# Minibinder mutations at the surface of a 3-hydroxyacyl-CoA dehydrogenase C-terminal domain-containing protein

The surface covered by the binder comprised the target's N-terminal segment, a hydrophobic patch on neighboring helices, and flanking loops, one of them bearing lysines. The target was a 3-hydroxyacyl-CoA dehydrogenase C-terminal domain-containing protein from Tateyamaria, possibly represented by a single domain, and the minibinder had 65 residues. All structures and effects on binding were computed, not measured.

Target sequence: MNAPIAPVQQLFWRACETMLMDHTNPWELDEALVAWGYGLGPCEAQDLVGLDVIMRNWCGDQPSPILARMVAEGRLGKKVSWGFYRYPGGGGTVIDPLIEDLILEEAWFAKRPRVPLEGAALVTRLHELVADDLRSEQQAAVALLHFPVGRWPDAL

Starting binder sequence: MTEEERKEAALEIVSNVLGLDKDRIPNGKKADSKEARRDVKFVASFYEDEDLSKEALEILEEVLS

Folding the sequences together gives this model.
Amino acid sequence: MNAPIAPVQQLFWRACETMLMDHTNPWELDEALVAWGYGLGPCEAQDLVGLDVIMRNWCGDQPSPILARMVAEGRLGKKVSWGFYRYPGGGGTVIDPLIEDLILEEAWFAKRPRVPLEGAALVTRLHELVADDLRSEQQAAVALLHFPVGRWPDAL
Amino acid sequence: MTEEERKEAALEIVSNVLGLDKDRIPNGKKADSKEARRDVKFVASFYEDEDLSKEALEILEEVLS
Repeated sequence: MNAPIAPVQQLFWRACETMLMDHTNPWELDEALVAWGYGLGPCEAQDLVGLDVIMRNWCGDQPSPILARMVAEGRLGKKVSWGFYRYPGGGGTVIDPLIEDLILEEAWFAKRPRVPLEGAALVTRLHELVADDLRSEQQAAVALLHFPVGRWPDAL
Repeated sequence: MTEEERKEAALEIVSNVLGLDKDRIPNGKKADSKEARRDVKFVASFYEDEDLSKEALEILEEVLS
């Protein structure tokens, strides 16, 4: 299937992977963004979409290393009961410590020093990364308005 | 997207939200219908097609009926 996912959404998910590589883990990132106002955390959102669907519809030559590694390991999301999280019995999210090992290994391969961030600092840093990719503060502000308000059904 | 692409995407969205393999007959797995509707609408919102959410929800309602 080649249905296009919005490019700004893919940019946002790429920035989220950078956050995982450099600063945090999936559950702390998701919690910080929900506390700020997102309807659902980005890692749980990707599990709902399906990591294979995201990779298949990725714009560009190279998917991110975490995404590629997850698909290769069969971490396809809620539909197979594990992705960034586990979903035993098809229920709510359960933290999977093994995803952190995957992320740390990919960070090690990329030779990226990790600097832990927590809470609101995660949101600030993520929004800075999105702004850097969009070349202007106005474009980044418009994109971020779409993510927390217009594109997340539970953010209201 | 074309009507055929929209239908295919909508079917995939519903199948993934309900935990169904695309190549399998649904096994009668129960879903929280409120949560399933929320999730289908949410996932459909990531696509560049304004009609996708409506079609995916129609498929979901047929499956849940």

The binder's second helix lay across the hydrophobic patch, while its first helix reached target Arg56 and Lys79. Each mutant was made from, and compared with, the parent sequence, meaning the best design up to that point. All mutations were in the binder.

## E12W

E12W ranked far worse than the parent sequence. Glu12, in the first helix, had formed a salt bridge with target Arg56, whereas the mutant could not be placed on the target with confidence. A bulky, neutral indole cannot supply that charge pairing, which probably mattered here.

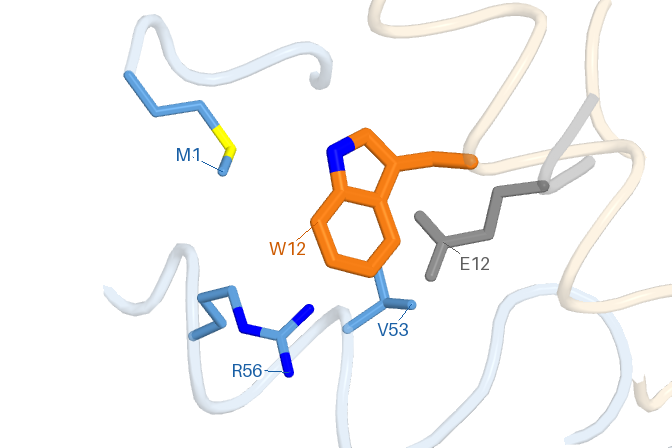
E12W beside target Met1, Val53 and Arg56, with the old side chain gray, the new one orange and target residues blue. Each close-up shows one of several predicted models, with close polar atoms joined by dashes; the text goes by what most predictions agree on, which may be fewer bonds.

## V43S

V43S was predicted to destabilize the complex severely. Val43, in the second helix, had rested against target Leu48 and Val49, and with serine no reliable binding mode emerged. A small hydroxyl side chain is presumably a poor partner for these aliphatic residues.

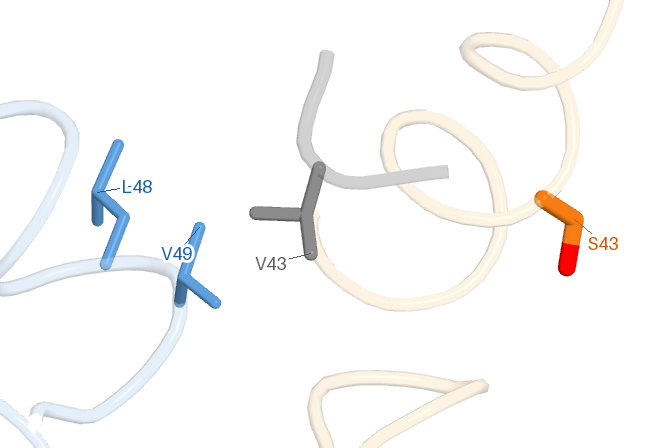
V43S, laid onto the earlier design's pose, near target Leu48 and Val49.

## R38Q

With R38Q, the ranking was essentially unchanged. Neither arginine nor glutamine at this second-helix position made a persistent target contact. The binder shifted and its Asn16 left target Lys79, at no evident cost. The parent sequence was kept.

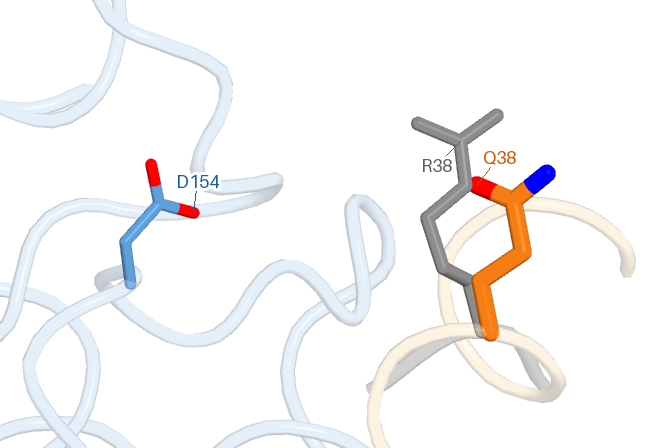
R38Q near target Asp154.

## E48L

The E48L mutant ranked level with the parent sequence and was not adopted. In the loop after the second helix, leucine preserved the backbone hydrogen bond to target Pro4 and the contacts with Ala6 and Pro7, and added packing on Pro4. A bond between backbones can survive a side-chain exchange, which may explain the tolerance.

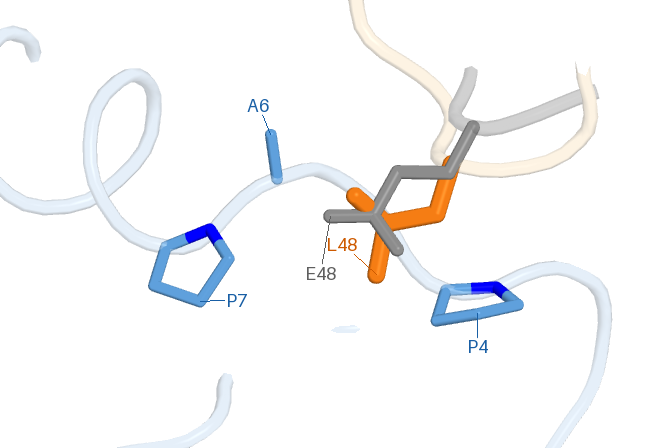
E48L with target Pro4, Ala6 and Pro7.

## Y47K

Y47K caused a large predicted destabilization. Tyr47, at the end of the second helix, had lain against target Ala3 and Ile5; with lysine, the binder's placement became uncertain. A flexible, charged chain probably covered this nonpolar segment less well than a broad ring.

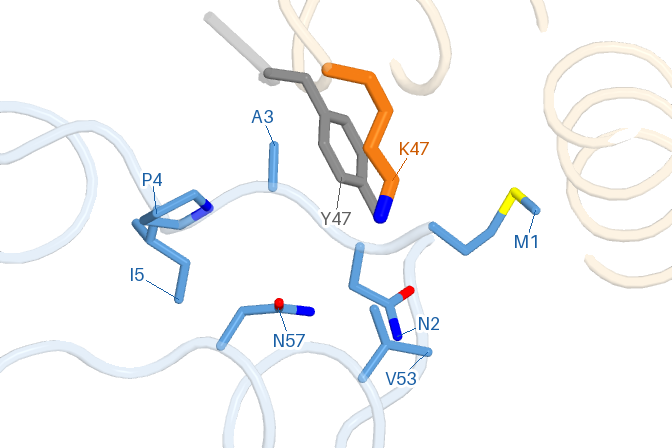
Y47K along the target's N-terminal segment, including Ala3 and Ile5.

## V43H

The V43H mutant ranked much worse. Valine's packing on target Leu48 and Val49 gave way to a complex that could not be modelled confidently. Since both a smaller and a larger polar residue had fared poorly, the site appeared to need a hydrophobic side chain.

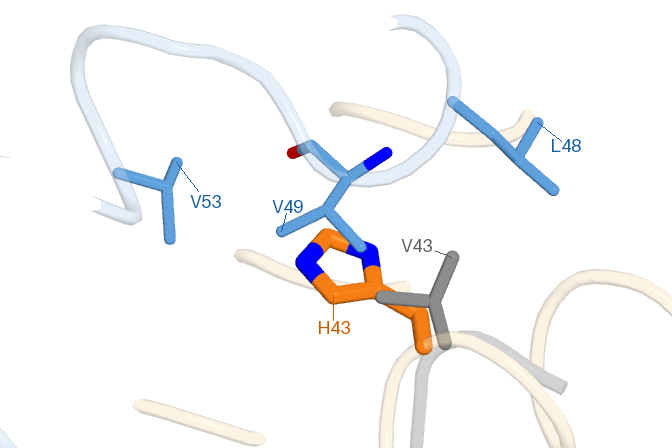
V43H with target Leu48, Val49 and Val53.

## F42I

F42I was predicted to stabilize the complex and was carried forward. Phe42, in the second helix, had contacted target Leu40, Ala45, Leu48 and Trp152, while isoleucine kept only Leu40 and the binder shifted. The contacts alone did not explain the gain, although a smaller side chain may have let the helix settle more favorably.

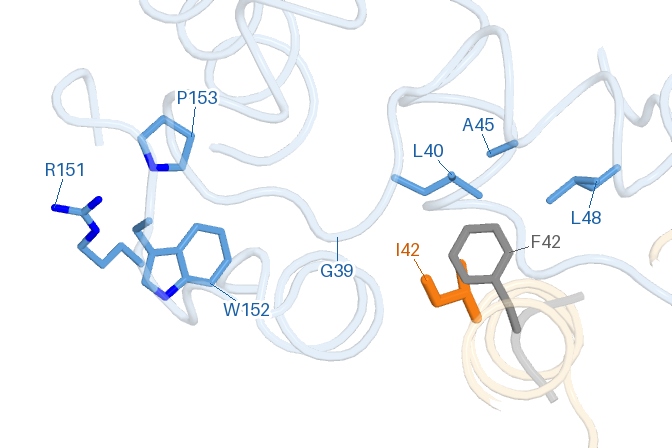
F42I among target Leu40, Ala45, Leu48 and Trp152.

## D39N

Adding D39N gave a better-ranked mutant, which became the parent sequence. Both side chains packed from the second helix onto target Leu48, but binder Arg38 now formed a hydrogen bond to the backbone of target Gly39. A neutral amide may be easier than a carboxylate to hold against leucine, and the new bond may have contributed.

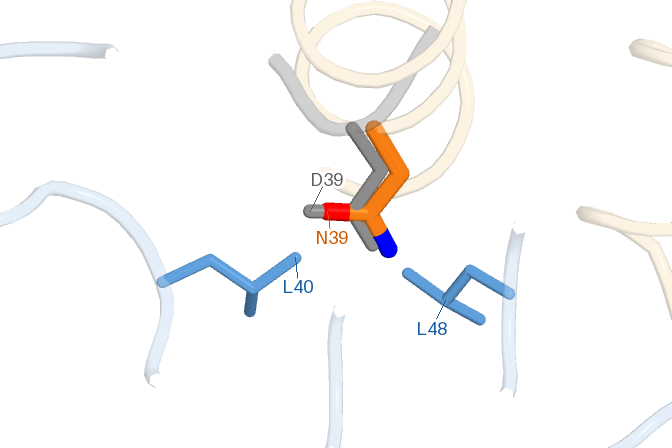
D39N beside target Leu40 and Leu48.

## N16Q and L18Q

Together, N16Q and L18Q ranked far worse. In the current parent sequence, first-helix Asn16 made a hydrogen bond to the backbone of target Val49; the longer glutamine instead packed on target Lys79 and bonded to its backbone. Binder position 18 lost a marginal contact with target Lys78, and binder Ala9 gained one with target Met1. The redirected bond or the loss of leucine's hydrophobic bulk could have been responsible, but neither was tested alone.

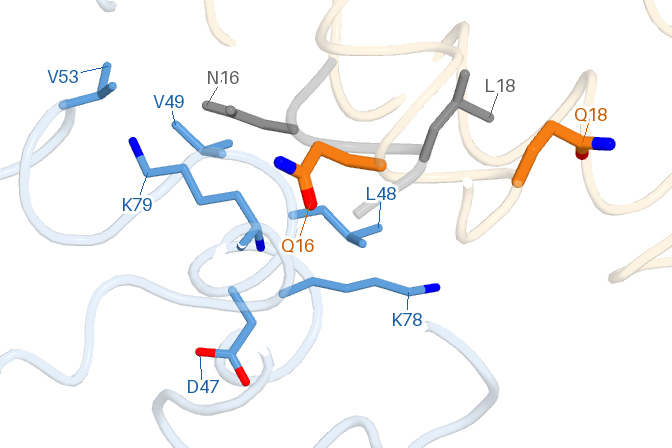
N16Q and L18Q near target Val49, Lys78 and Lys79.

## D21N and N39D

The combination of D21N and N39D was predicted to destabilize the complex. Binder loop position 21 had no lasting target contact in either form. The restored Asp39 still packed on target Leu48 and formed a salt bridge with Lys78, but binder Arg38 lost its bond to target Gly39. As N39D reversed an earlier gain, it was the likelier cause, despite the salt bridge.

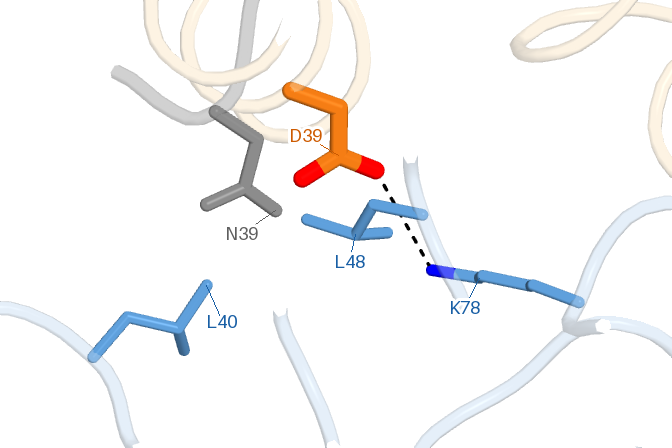
N39D with target Leu40, Leu48 and Lys78.

## G19Q

G19Q left predicted stability about the same and was not retained. Gly19, in the loop after the first helix, had only grazed target Lys78 and Lys79. Glutamine packed on Lys78 and formed hydrogen bonds with target Ser81 and the backbones of Lys78 and Tyr87, while the backbone of binder Val17 also bonded to Lys78. These bonds may merely have replaced bonds to water.

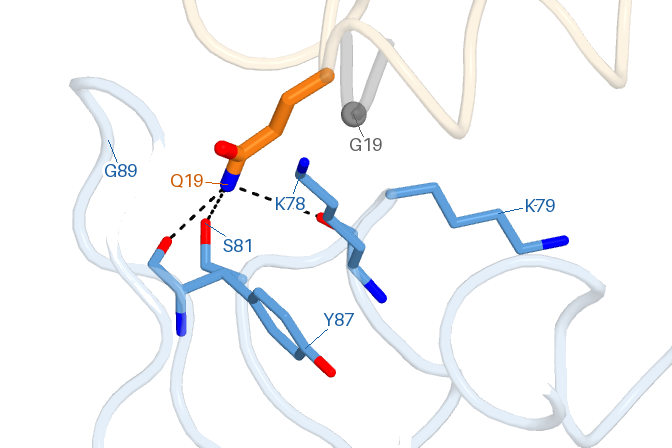
G19Q near target Lys78, Ser81 and Tyr87.

## V17Y and N39D

A mutant carrying V17Y and N39D ranked worse. Like valine, the first-helix tyrosine only brushed target Leu48 and Lys78, and it also skimmed Lys79. The binder shifted: its Asp39 and Glu35 formed salt bridges with target Lys78, its Asn16 bonded to Lys79, and its Ile42 reached Leu48. However, the hydrogen bonds from binder Arg38 to target Gly39 and from binder Glu48 to target Pro4 disappeared. Tyrosine's own effect could not be separated from that of the reversion.

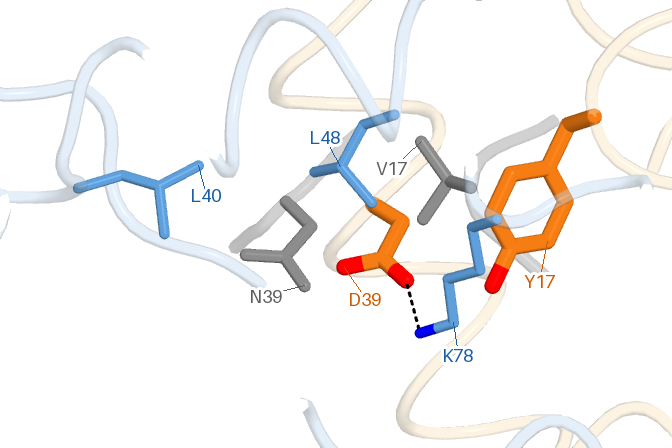
V17Y and N39D near target Leu40, Leu48 and Lys78.

## Y47H

Y47H was predicted to destabilize the complex. Histidine kept tyrosine's contact with target Ala3, bonded to its backbone and packed on Met1, which binder Ala9 and Glu12 also engaged. Contact with target Ile5 was lost, suggesting, as with lysine, that this position benefited from a large ring covering nonpolar surface.

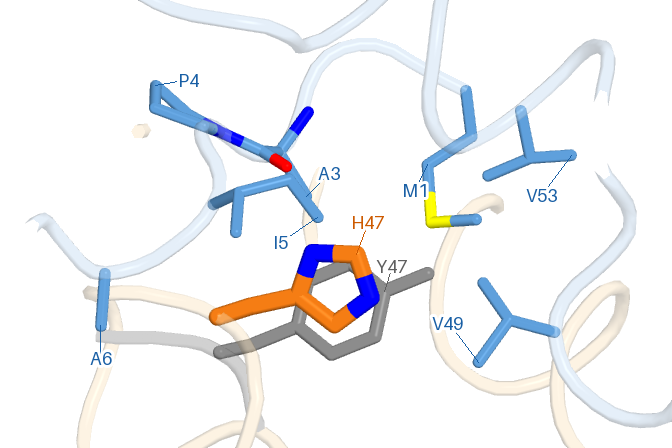
Y47H with target Met1, Ala3 and Ile5.

## F46Q

With F46Q, the design ranked far below the parent sequence. Phe46, in the second helix, had packed among target Gln9, Trp13, Ala45 and Val49. Glutamine retained the backbone bond to target Ala6 but no longer reached Trp13 or Ala45. Binder Tyr47 also left target Ile5, and binder Glu48 lost its bond to Pro4, so the phenyl ring probably anchored this whole end of the helix.

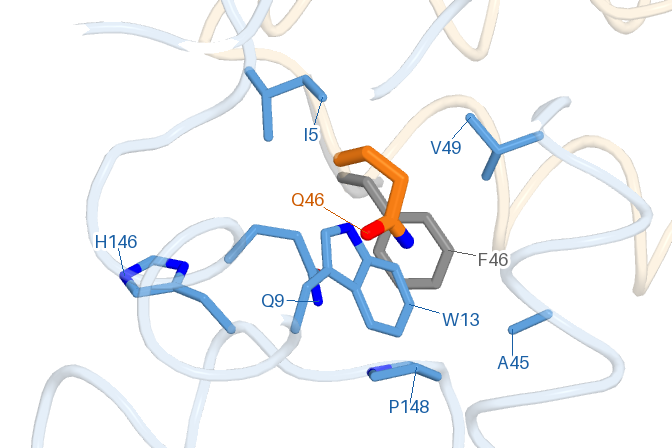
F46Q among target Gln9, Trp13, Ala45 and Val49.

## G19P

The G19P mutant ranked worse. Glycine's faint contacts with target Lys78 and Lys79 were exchanged for an equally faint one with Gly90, which explained little. Because glutamine had been tolerated, proline's restricted backbone was a likelier cause than the mere presence of a side chain.

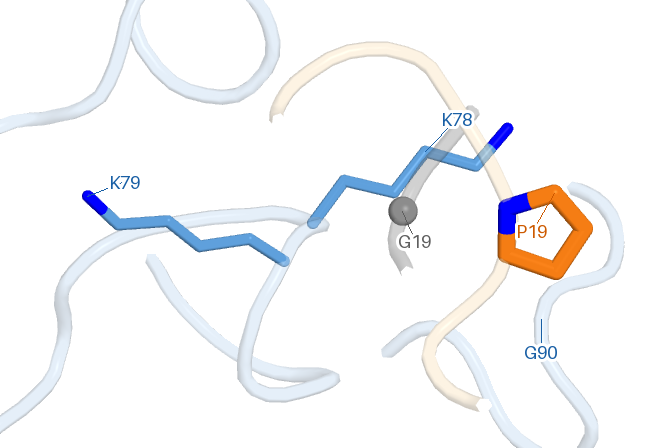
G19P near target Lys78, Lys79 and Gly90.

## I42N

I42N had no clear effect on the ranking, so isoleucine stayed. Asparagine made only glancing contact with target Leu40, and binder Arg38 lost its bond to target Gly39. Neither interaction therefore seemed essential, and the earlier gain at position 42 may have come mainly from removing phenylalanine's bulk.

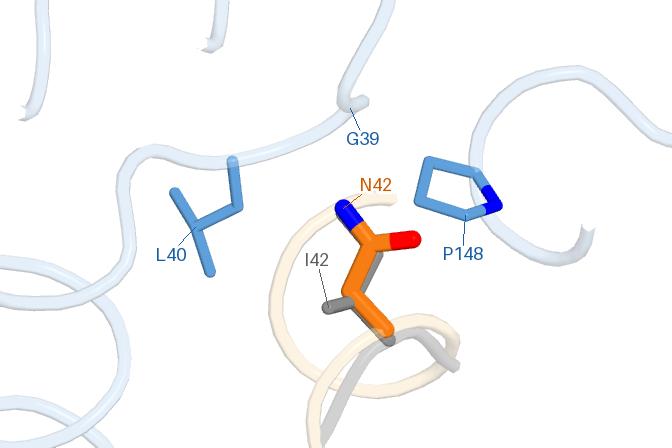
I42N near target Gly39, Leu40 and Pro148.

## V17A and I59V

V17A combined with I59V was predicted to stabilize the complex, and both entered the parent sequence. Whereas Val17 had only skimmed target Leu48 and Lys78, Ala17 formed a backbone-to-backbone hydrogen bond with Leu48, and binder Ile42 gained packing on target Gly39. Position 59, in the third helix, had no persistent target contact before or after. Alanine may have allowed a closer approach, but the two mutations were not tested separately.

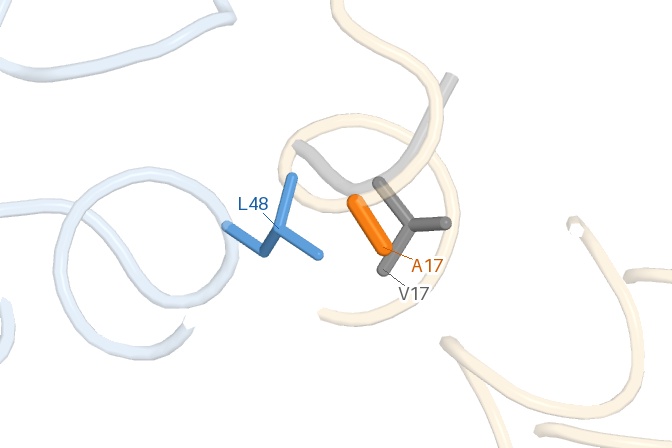
V17A beside target Leu48.

## E48G

E48G was neutral in the ranking and was not adopted. Glu48 had packed on target Ala6, which glycine scarcely reached. Together with the leucine result, this suggested that the side chain contributed little.

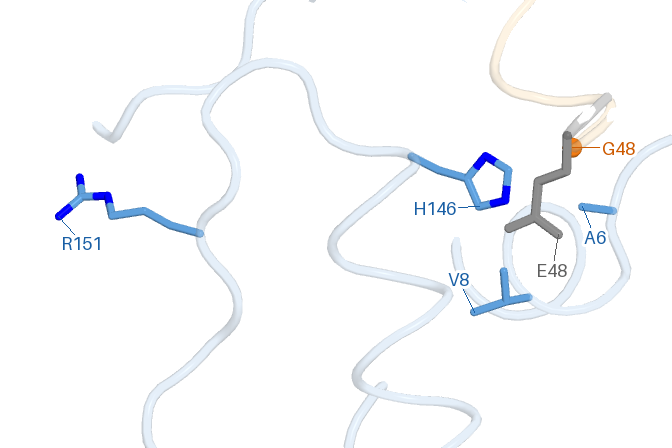
E48G near target Ala6 and Val8.

## The final design and what the target favors

The best design carried V17A, D39N, F42I and I59V. It ranked far better than the starting design, and its interface was predicted with confidence.

Final binder sequence: MTEEERKEAALEIVSNALGLDKDRIPNGKKADSKEARRNVKIVASFYEDEDLSKEALEVLEEVLS

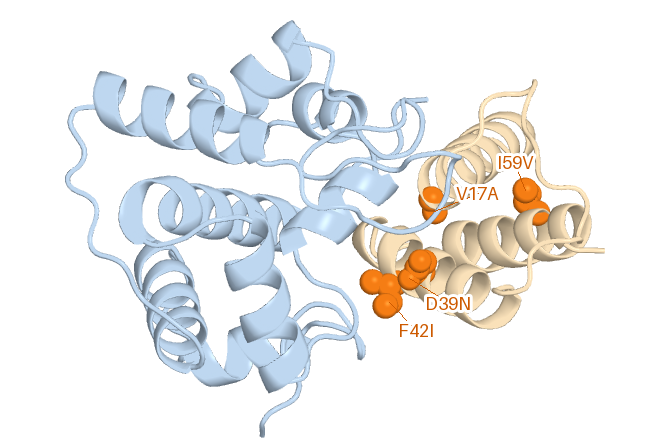
The final complex, with the target pale blue, the binder pale orange and side chains that differ from the start as orange spheres.

The predictions favored a hydrophobic anchor on the binder's second helix: a compact aliphatic residue at position 43 against target Val49, phenylalanine at 46 against Gln9, Trp13, Ala45 and Val49, and tyrosine at 47 over Ala3 and Ile5. On the first helix, they favored an acidic residue at 12 to pair with target Arg56. Asparagine at 16 and alanine at 17, bonding to the backbones of target Val49 and Leu48, were also preferred, although that evidence came from double mutants.

Binder position 39 did better with a neutral amide than an acid beside target Leu48, and position 42 with a side chain smaller than phenylalanine. Position 48 was permissive. The predictions argued against polar or charged replacements at 43, 46 and 47, tryptophan at 12 and proline at 19. Extra hydrogen bonds and salt bridges around target Lys78 brought no net predicted gain in the mutants that formed them.